A tyrosine on a loop between helices stands out at this site on the target, a HEAT repeat domain-containing protein from Lachnoclostridium. The binder is an antibody Fv. All structures and effects on binding described here come from computation, and none from a laboratory test.

Target sequence: MKVQRKEGLSMFGIGGSTEEKMQHLVRKKQWEKLRGKYLYSDANTRICLAKACGDSKSDESVNLLLAILEGNEEEVQIAALSALGKVGTDHVTSTLHLLLEKVPSENSKLRDAVLNSLNQIRNR

Starting antibody: VH: QVQLQQSGAELMKPGASVKISCKATGYTLGFGPIEWVKQRPGHGLEWIGEIYIFSGTTHYNEKFKGKATFTADKSSNTAYMQLSSLTSEDSAVYYCARAELTKGGGIFYWGQGTSVTVSS VL: DIKMTQSPSSMYASLGERVTITCKASQDIDNILNWFQQKPGKSPKTLIYRADKLKDGVPSRFSGSGSGQDYSLTISSLEYEDMGIYYCLQVSDLPLTFGSGTKLEIK

Modelled complex:
């Protein structure tokens, strides 16, 4: 079974080519290259990086996801939290509880993302 | 906004070791890496390496392996760099730096610098 | 390692002149490049990030441009406070690498 060409790469020009490069680097465990090329790229690229890191359970993917999470762009944070739910371990749960304490109570979207991530880690 | 506070200047003798601190403040949990940079006149700026305060994960510039050792204390959000077997070539200003992530990319913020002077 | 070749190493310019400083990377760095200014005895101050994005609070006379391997910092009209040393920094690959610096003096 071979990958079909993705319809409409990204609507904003961040496309399958970038996602494919990231997925390839994750499969090759090229964590320094992922950190070098993408951590300080724009927010849309960091969303892709978070999704790609969610495909690999490793300390290095968790490191990148936590670094991405510390940014201030809500959509990026939600992508990182979703990926942490897939690949995070128990030591991440204490960190997510600390984050939950710092998220304003009125920001229900971000709070729900933290809670969903915690629940996903717990139910694995 | 992230602020980086470094420890004070150090006057050292050859062969000694020195430990420099870099405390991150400003609503950060220390998840992103802290960069360490050496500045010496005539040699420009050199990246020594980085440490993720939360996990203790490090990446070193090969040139500085064996010279620099990074540690961190996540409870105080502080990174440390130890320089060993000091020589006059280690006399420099040492900076820590960290990026703030924005929509367009990372914006680096720099500590105030720590001067290390190794006297003969 | 990505080598950053910065030029010129130093320059003199008059108030109000347009100043251009360049950095060439030894390989494509996909615009993941910062420009910063350092004044004597002070820590570096970021001016431009991701090649062409002006950091908030930096005067609009500063701009960055370029792509691939070739990047420039421009000061559209030099002011006295712009004296200092300017550096580029590529953040695309580890190890992080800096240009050698450009000392800008006003004649």
């Amino acid at each position: 079974m071979k990958v079909q060409r993705k319809e409409g790469l990204s609507m904003f020009g961040i496309g399958g080519s970038t996602e494919e490069k990231m997925q390839h680097l994750v499969r090759k465990k090229q964590w320094e290259k992922l950190r070098g090329k993408y951590l300080y790229s724009d927010a849309n690229t960091r969303i892709c990086l978070a999704k790609a890191c969610g495909d690999s359970k490793s300390d290095e993917s968790v490191n990148l996801l936590l670094a991405i999470l510390e940014g201030n762009e809500e959509e990026v944070q939600i992508a990182a939290l979703s990926a942490l739910g897939k690949v995070g371990t128990d030591h991440v749960t204490s960190t997510l509880h600390l984050l939950l304490e710092k998220v304003p109570s009125e920001n229900s979207k971000l709070r729900d993302a933290v809670l969903n991530s915690l629940n996903q880690i717990r139910n694995r | 906004q992230v602020q980086l506070q470094q420890s004070g200047a150090e006057l050292m003798k050859p062969g000694a070791s020195v430990k420099i601190s870099c405390k991150a403040t400003g609503y950060t949990l220390g998840f992103g890496p802290i960069e360490w940079v050496k500045q010496r006149p005539g040699h420009g700026l050199e990246w020594i390496g980085e440490i993720y305060i939360f996990s203790g994960t490090t990446h070193y510039n090969e040139k500085f392996k064996g010279k620099a050792t990074f540690t961190a204390d996540k409870s105080s959000n502080t990174a440390y760099m130890q320089l060993s077997s000091l020589t006059s070539e280690d006399s420099a200003v040492y900076y820590c730096a960290r990026a703030e992530l924005t929509k367009g990319g990372g914006i680096f913020y720099w500590g105030q610098g720590t001067s290390v002077t190794v006297s003969s | 390692d990505i080598k950053m070749t910065q030029s010129p190493s130093s320059m003199y310019a008059s108030l109000g002149e347009r100043v251009t400083i360049t950095c060439k990377a030894s390989q494509d760095i996909d615009n993941i490049l910062n420009w910063f200014q350092q004044k004597p005895g002070k820590s570096p101050k970021t001016l431009i990030y991701r090649a062409d994005k002006l950091k908030d609070g930096v005067p609009s006379r500063f701009s960055g441009s370029g792509s691939g391997q070739d990047y420039s910092l421009t000061i559209s009209s030099l002011e006295y406070e712009d004296m200092g040393i300017y550096y580029c920094l590529q953040v695309s690959d580890l190890p992080l690498t800096f240009g050698s610096g450009t000392k800008l003096e006003i004649k």

Numbering runs sequentially along each chain, without an antibody scheme. That tyrosine, target Y40, meets CDR-H3 and CDR-L3. Target E70 takes hydrogen bonds from the CDR-H1 backbone, while target R35 pairs with heavy-chain E35 and E50. Each round edits the current lead, the best design so far, and is judged against it.

Round 1: should I worry about what heavy-chain T57N does to binding?

Result: No, it is predicted to enhance binding, and this becomes the current lead. In CDR-H2, threonine hydrogen-bonds to target N63, whereas asparagine only grazes it. Elsewhere, heavy-chain H59 gains contact with target R35, and light-chain I32 moves from target K37 to Y40 and S41. Those shifts may contribute, since the local change does not explain the gain.

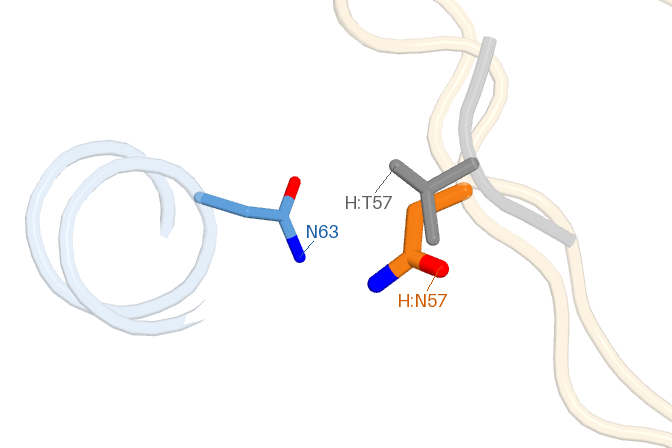
Heavy-chain T57N beside target N63, with the old side chain gray, the new one orange and the target's residues blue. Each close-up shows one of several predicted models, with close polar atoms joined by dashes; the text counts only contacts that most of the models share.

Round 2: does the variant with heavy-chain K103L and light-chain L94Q still hold onto the target as well?

Result: No, its predicted hold is far weaker, and both edits are dropped. In CDR-H3, leucine keeps lysine's backbone hydrogen bond with target A43 but loses the hydrogen bond and packing with E73. In CDR-L3, glutamine retains contact with target E32 but gives up R35 and G36. Removing a positive charge near a glutamate could hurt, as could losing leucine's nonpolar packing; neither edit is tested alone.

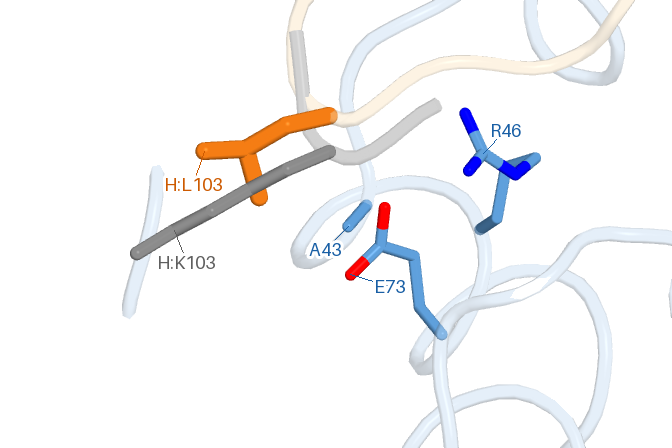
Heavy-chain K103L with target A43, R46 and E73.

Round 3: do heavy-chain G104D and light-chain S92G make the antibody bind better?

Result: Yes, predicted binding goes up, and both edits join the current lead. CDR-H3 position 104 only brushes target D42, before and after. In CDR-L3, glycine loses serine's backbone hydrogen bond with target K37, and neighboring light-chain D93 switches its salt bridge from target K37 to K33. Glycine's flexibility may let the loop settle differently, but the credit belongs to the pair.

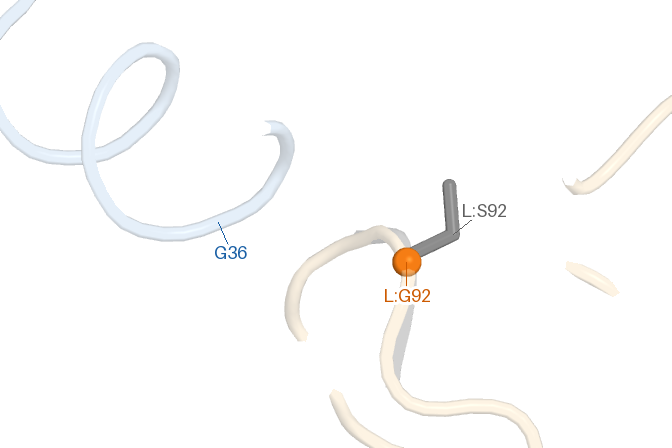
Light-chain S92G beside target G36.

Round 4: is heavy-chain T28V any cause for concern?

Result: No, it seems to leave modelled binding alone, and the current lead stays. Valine resembles this CDR-H1 threonine in shape but lacks the hydroxyl that hydrogen-bonds to target E70. The loop's backbone still holds that glutamate, which may make the hydroxyl dispensable.

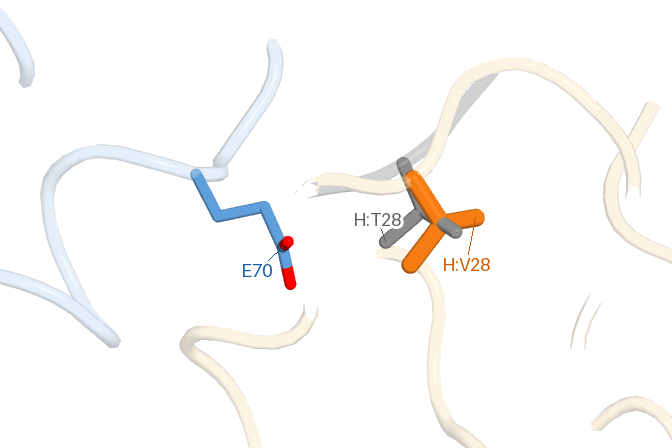
Heavy-chain T28V beside target E70.

Round 5: does the heavy-chain K103R variant hold on as well as before?

Result: Yes, about as well in the prediction, so the current lead keeps lysine. Arginine preserves this CDR-H3 residue's backbone hydrogen bonds with target A43 and E73, and adds salt bridges to E73 and E75. A positive side chain appears to suit this acidic patch, though the extra pairing brings no evident benefit, perhaps because water competes for the charges.

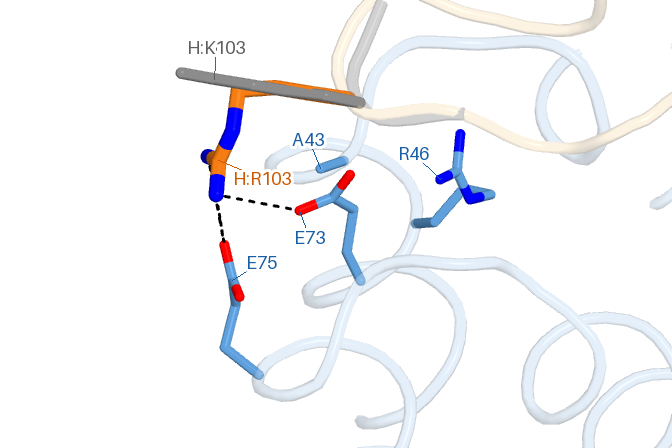
Heavy-chain K103R with target A43, R46, E73 and E75.

Round 6: do heavy-chain T28I and F31L improve binding?

Result: No, computed binding stays about the same, and neither CDR-H1 edit is kept. Isoleucine trades the hydrogen bond to target E70 for contact with target K102. Leucine, like phenylalanine, rests against target L66, E70 and T95 and keeps the backbone bond to E70, suggesting that this patch accepts a nonpolar side chain without a ring.

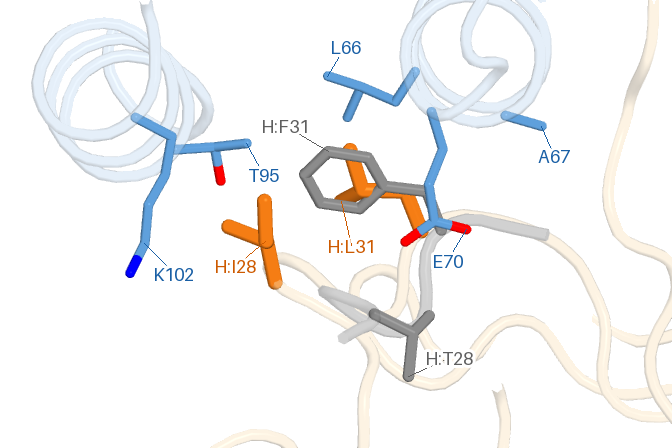
Heavy-chain F31L and T28I with target L66, A67, E70, T95 and K102.

Round 7: should I worry about heavy-chain G105P?

Result: Yes, binding is predicted to worsen, and the edit is discarded. This CDR-H3 glycine skims target Y40, S41 and D42, while proline presses against Y40 and R46. However, heavy-chain L29 and G30 lose their backbone hydrogen bonds to target E70. Proline's rigid ring may shift the antibody, gaining local contact at the expense of CDR-H1.

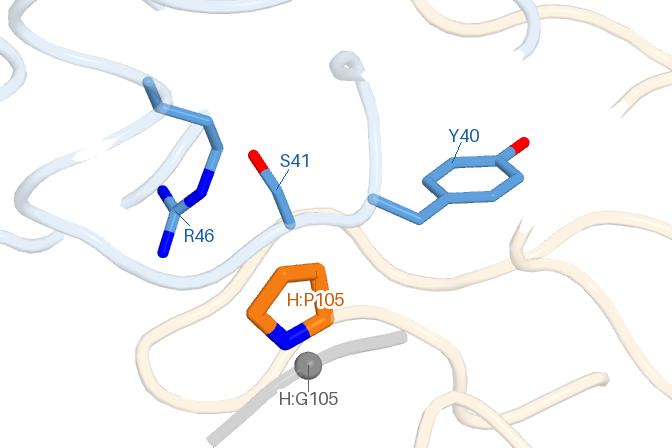
Heavy-chain G105P with target Y40, S41 and R46, the old binder laid onto the new pose.

Round 8: with heavy-chain A99P and K103R, does the antibody still hold on as well?

Result: No, it is expected to hold less well, so the current lead stands. Proline touches target Y40 as alanine does, and arginine keeps its backbone bonds while adding a salt bridge to target E73. Since K103R alone is neutral, suspicion falls on A99P. The contacts show no cause, though proline may strain the base of CDR-H3.

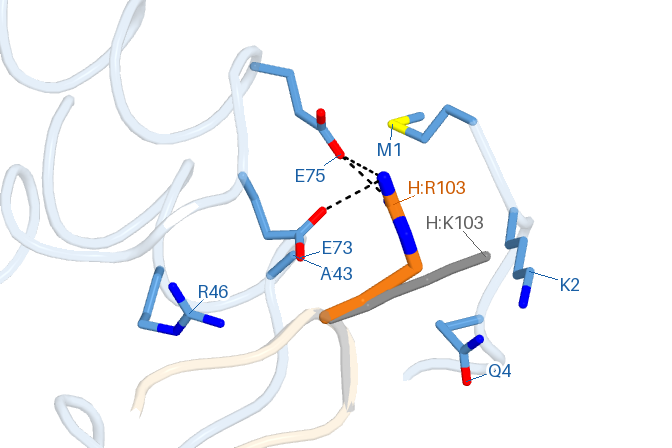
Heavy-chain K103R with target residues including A43, R46, E73 and E75.

Round 9: does heavy-chain G106M strengthen binding?

Result: No, predicted binding is little changed, and glycine stays. Methionine turns a glancing CDR-H3 contact with target Y40 into closer packing, but light-chain I32 loses its own contact with that tyrosine. One nonpolar partner may simply replace another.

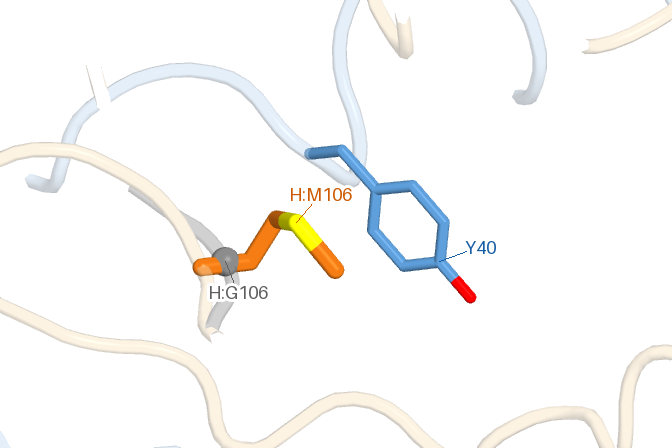
Heavy-chain G106M beside target Y40.

Round 10: need I be concerned about heavy-chain Y52H?

Result: No, modelled binding is about level, and the current lead is unchanged. The CDR-H2 tyrosine lies against target N63, whereas the smaller histidine only just reaches target A67. Heavy-chain S55 also exchanges its hydrogen bond to target N63 for plain contact, suggesting that this area tolerates rearrangement.

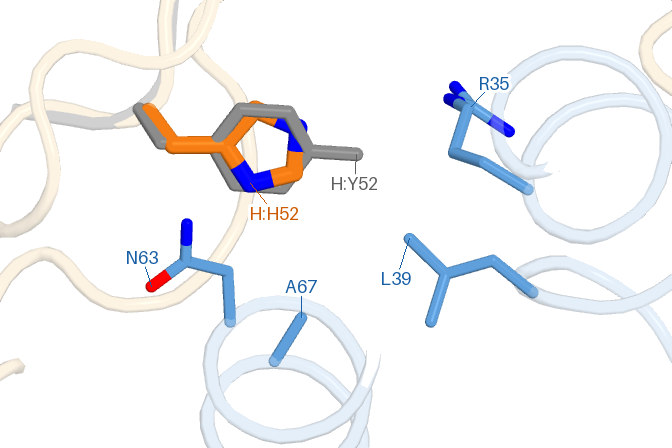
Heavy-chain Y52H with target R35, L39, N63 and A67.

Round 11: does the variant with heavy-chain G32Y and H59K keep its hold on the target?

Result: No, predicted binding is far worse, and neither edit goes forward. In CDR-H1, tyrosine keeps glycine's backbone bond to target E70 and pushes in among L39, Y40 and A67. In CDR-H2, lysine forms a salt bridge with target E32 but loses histidine's contact with R35. Heavy-chain P33 also parts from target L39, and heavy-chain E35 loses its hydrogen bond to target Y40. The bulky ring may crowd a snug region, although the lysine could also be responsible.

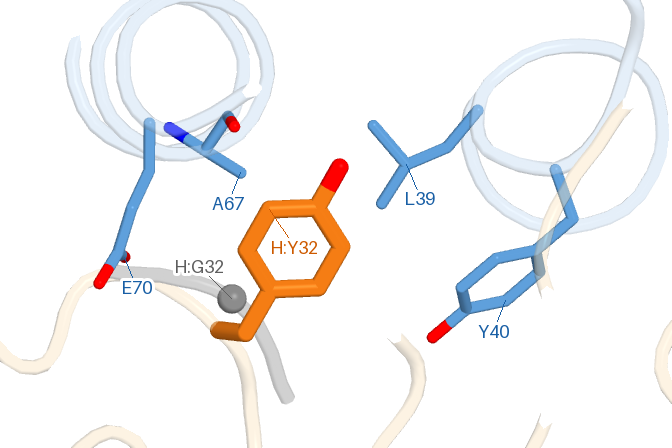
Heavy-chain G32Y with target L39, Y40, A67 and E70.

Round 12: does heavy-chain R98W make for better binding?

Result: No, computed binding stays about the same, and arginine is retained. At the start of CDR-H3, it forms a salt bridge with target E70, while tryptophan finds no lasting target contact. As with T28V, the CDR-H1 backbone may be enough to satisfy that glutamate.

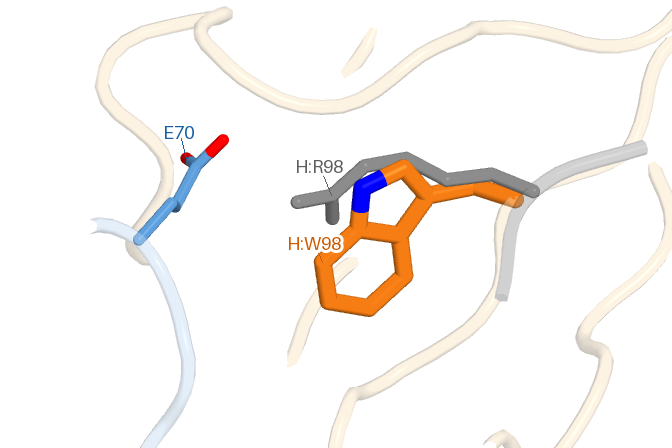
Heavy-chain R98W with target E70.

Round 13: should heavy-chain E50K together with light-chain D93R worry me?

Result: Yes, binding is predicted to weaken, and both edits are left behind. In CDR-H2, lysine pairs with target E32 but places a positive charge beside target R35, formerly glutamate's partner. Heavy-chain E35 loses its bridge to that arginine too. In CDR-L3, arginine gives up aspartate's salt bridge to target K33 and backbone bond with G36, and sits near the positive K37. Repulsion is a plausible cause at either position.

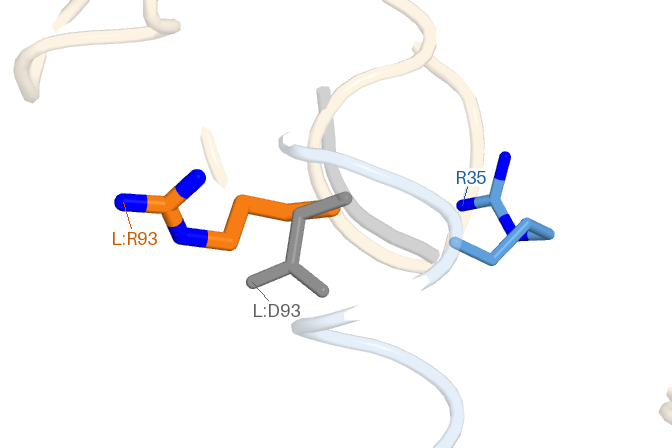
Light-chain D93R with target R35, the old binder laid onto the new pose.

Round 14: does the antibody hold on as well with heavy-chain Y52T and L101F?

Result: Yes, about as well in the prediction, and the current lead stays. In CDR-H2, threonine loses tyrosine's contact with target N63. In CDR-H3, phenylalanine keeps leucine's contacts with target Y40 and R46 and also reaches L39 and G71. Both edits may be harmless, or their effects may cancel.

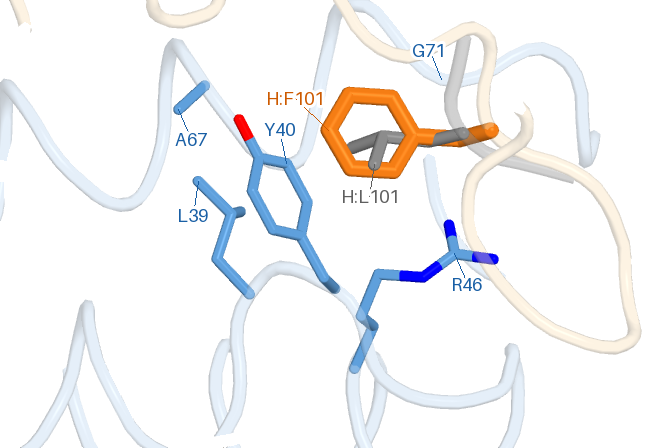
Heavy-chain L101F with target L39, Y40, R46, A67 and G71.

Which design is best overall?

It is the round 3 design, carrying heavy-chain T57N and G104D and light-chain S92G. It is predicted to bind better than the starting antibody, and its interface is modelled with confidence.

Final antibody: VH: QVQLQQSGAELMKPGASVKISCKATGYTLGFGPIEWVKQRPGHGLEWIGEIYIFSGNTHYNEKFKGKATFTADKSSNTAYMQLSSLTSEDSAVYYCARAELTKDGGIFYWGQGTSVTVSS VL: DIKMTQSPSSMYASLGERVTITCKASQDIDNILNWFQQKPGKSPKTLIYRADKLKDGVPSRFSGSGSGQDYSLTISSLEYEDMGIYYCLQVGDLPLTFGSGTKLEIK

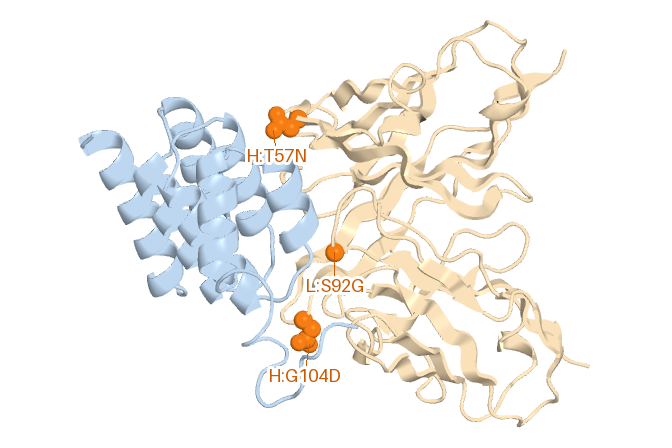
The whole final complex, with the target pale blue, the binder pale orange and the side chains that differ from the start as orange spheres.

What does this target want from a binder?

The predictions favor nonpolar side chains around target Y40, supplied by heavy-chain A99, L101 and F108 and light-chain I32 and V91. They favor CDR-H1 backbone bonds to target E70, with a nonpolar residue at heavy-chain 31. Charges are best matched: acids at heavy-chain 35 and 50 for target R35, an acid at light-chain 93 for the target's lysines, and lysine or arginine at heavy-chain 103 near target E73. Asparagine is preferred at heavy-chain 57, as is the pairing of heavy-chain D104 with light-chain G92.

Heavy-chain 28, 52, 98 and 106 tolerate the replacements tried. The predictions argue against proline at heavy-chain 105 and probably 99. On the evidence of paired edits, they also discourage reversing the charges at heavy-chain 50 and light-chain 93, combining bulk at heavy-chain 32 with lysine at 59, and making heavy-chain 103 nonpolar while making light-chain 94 polar.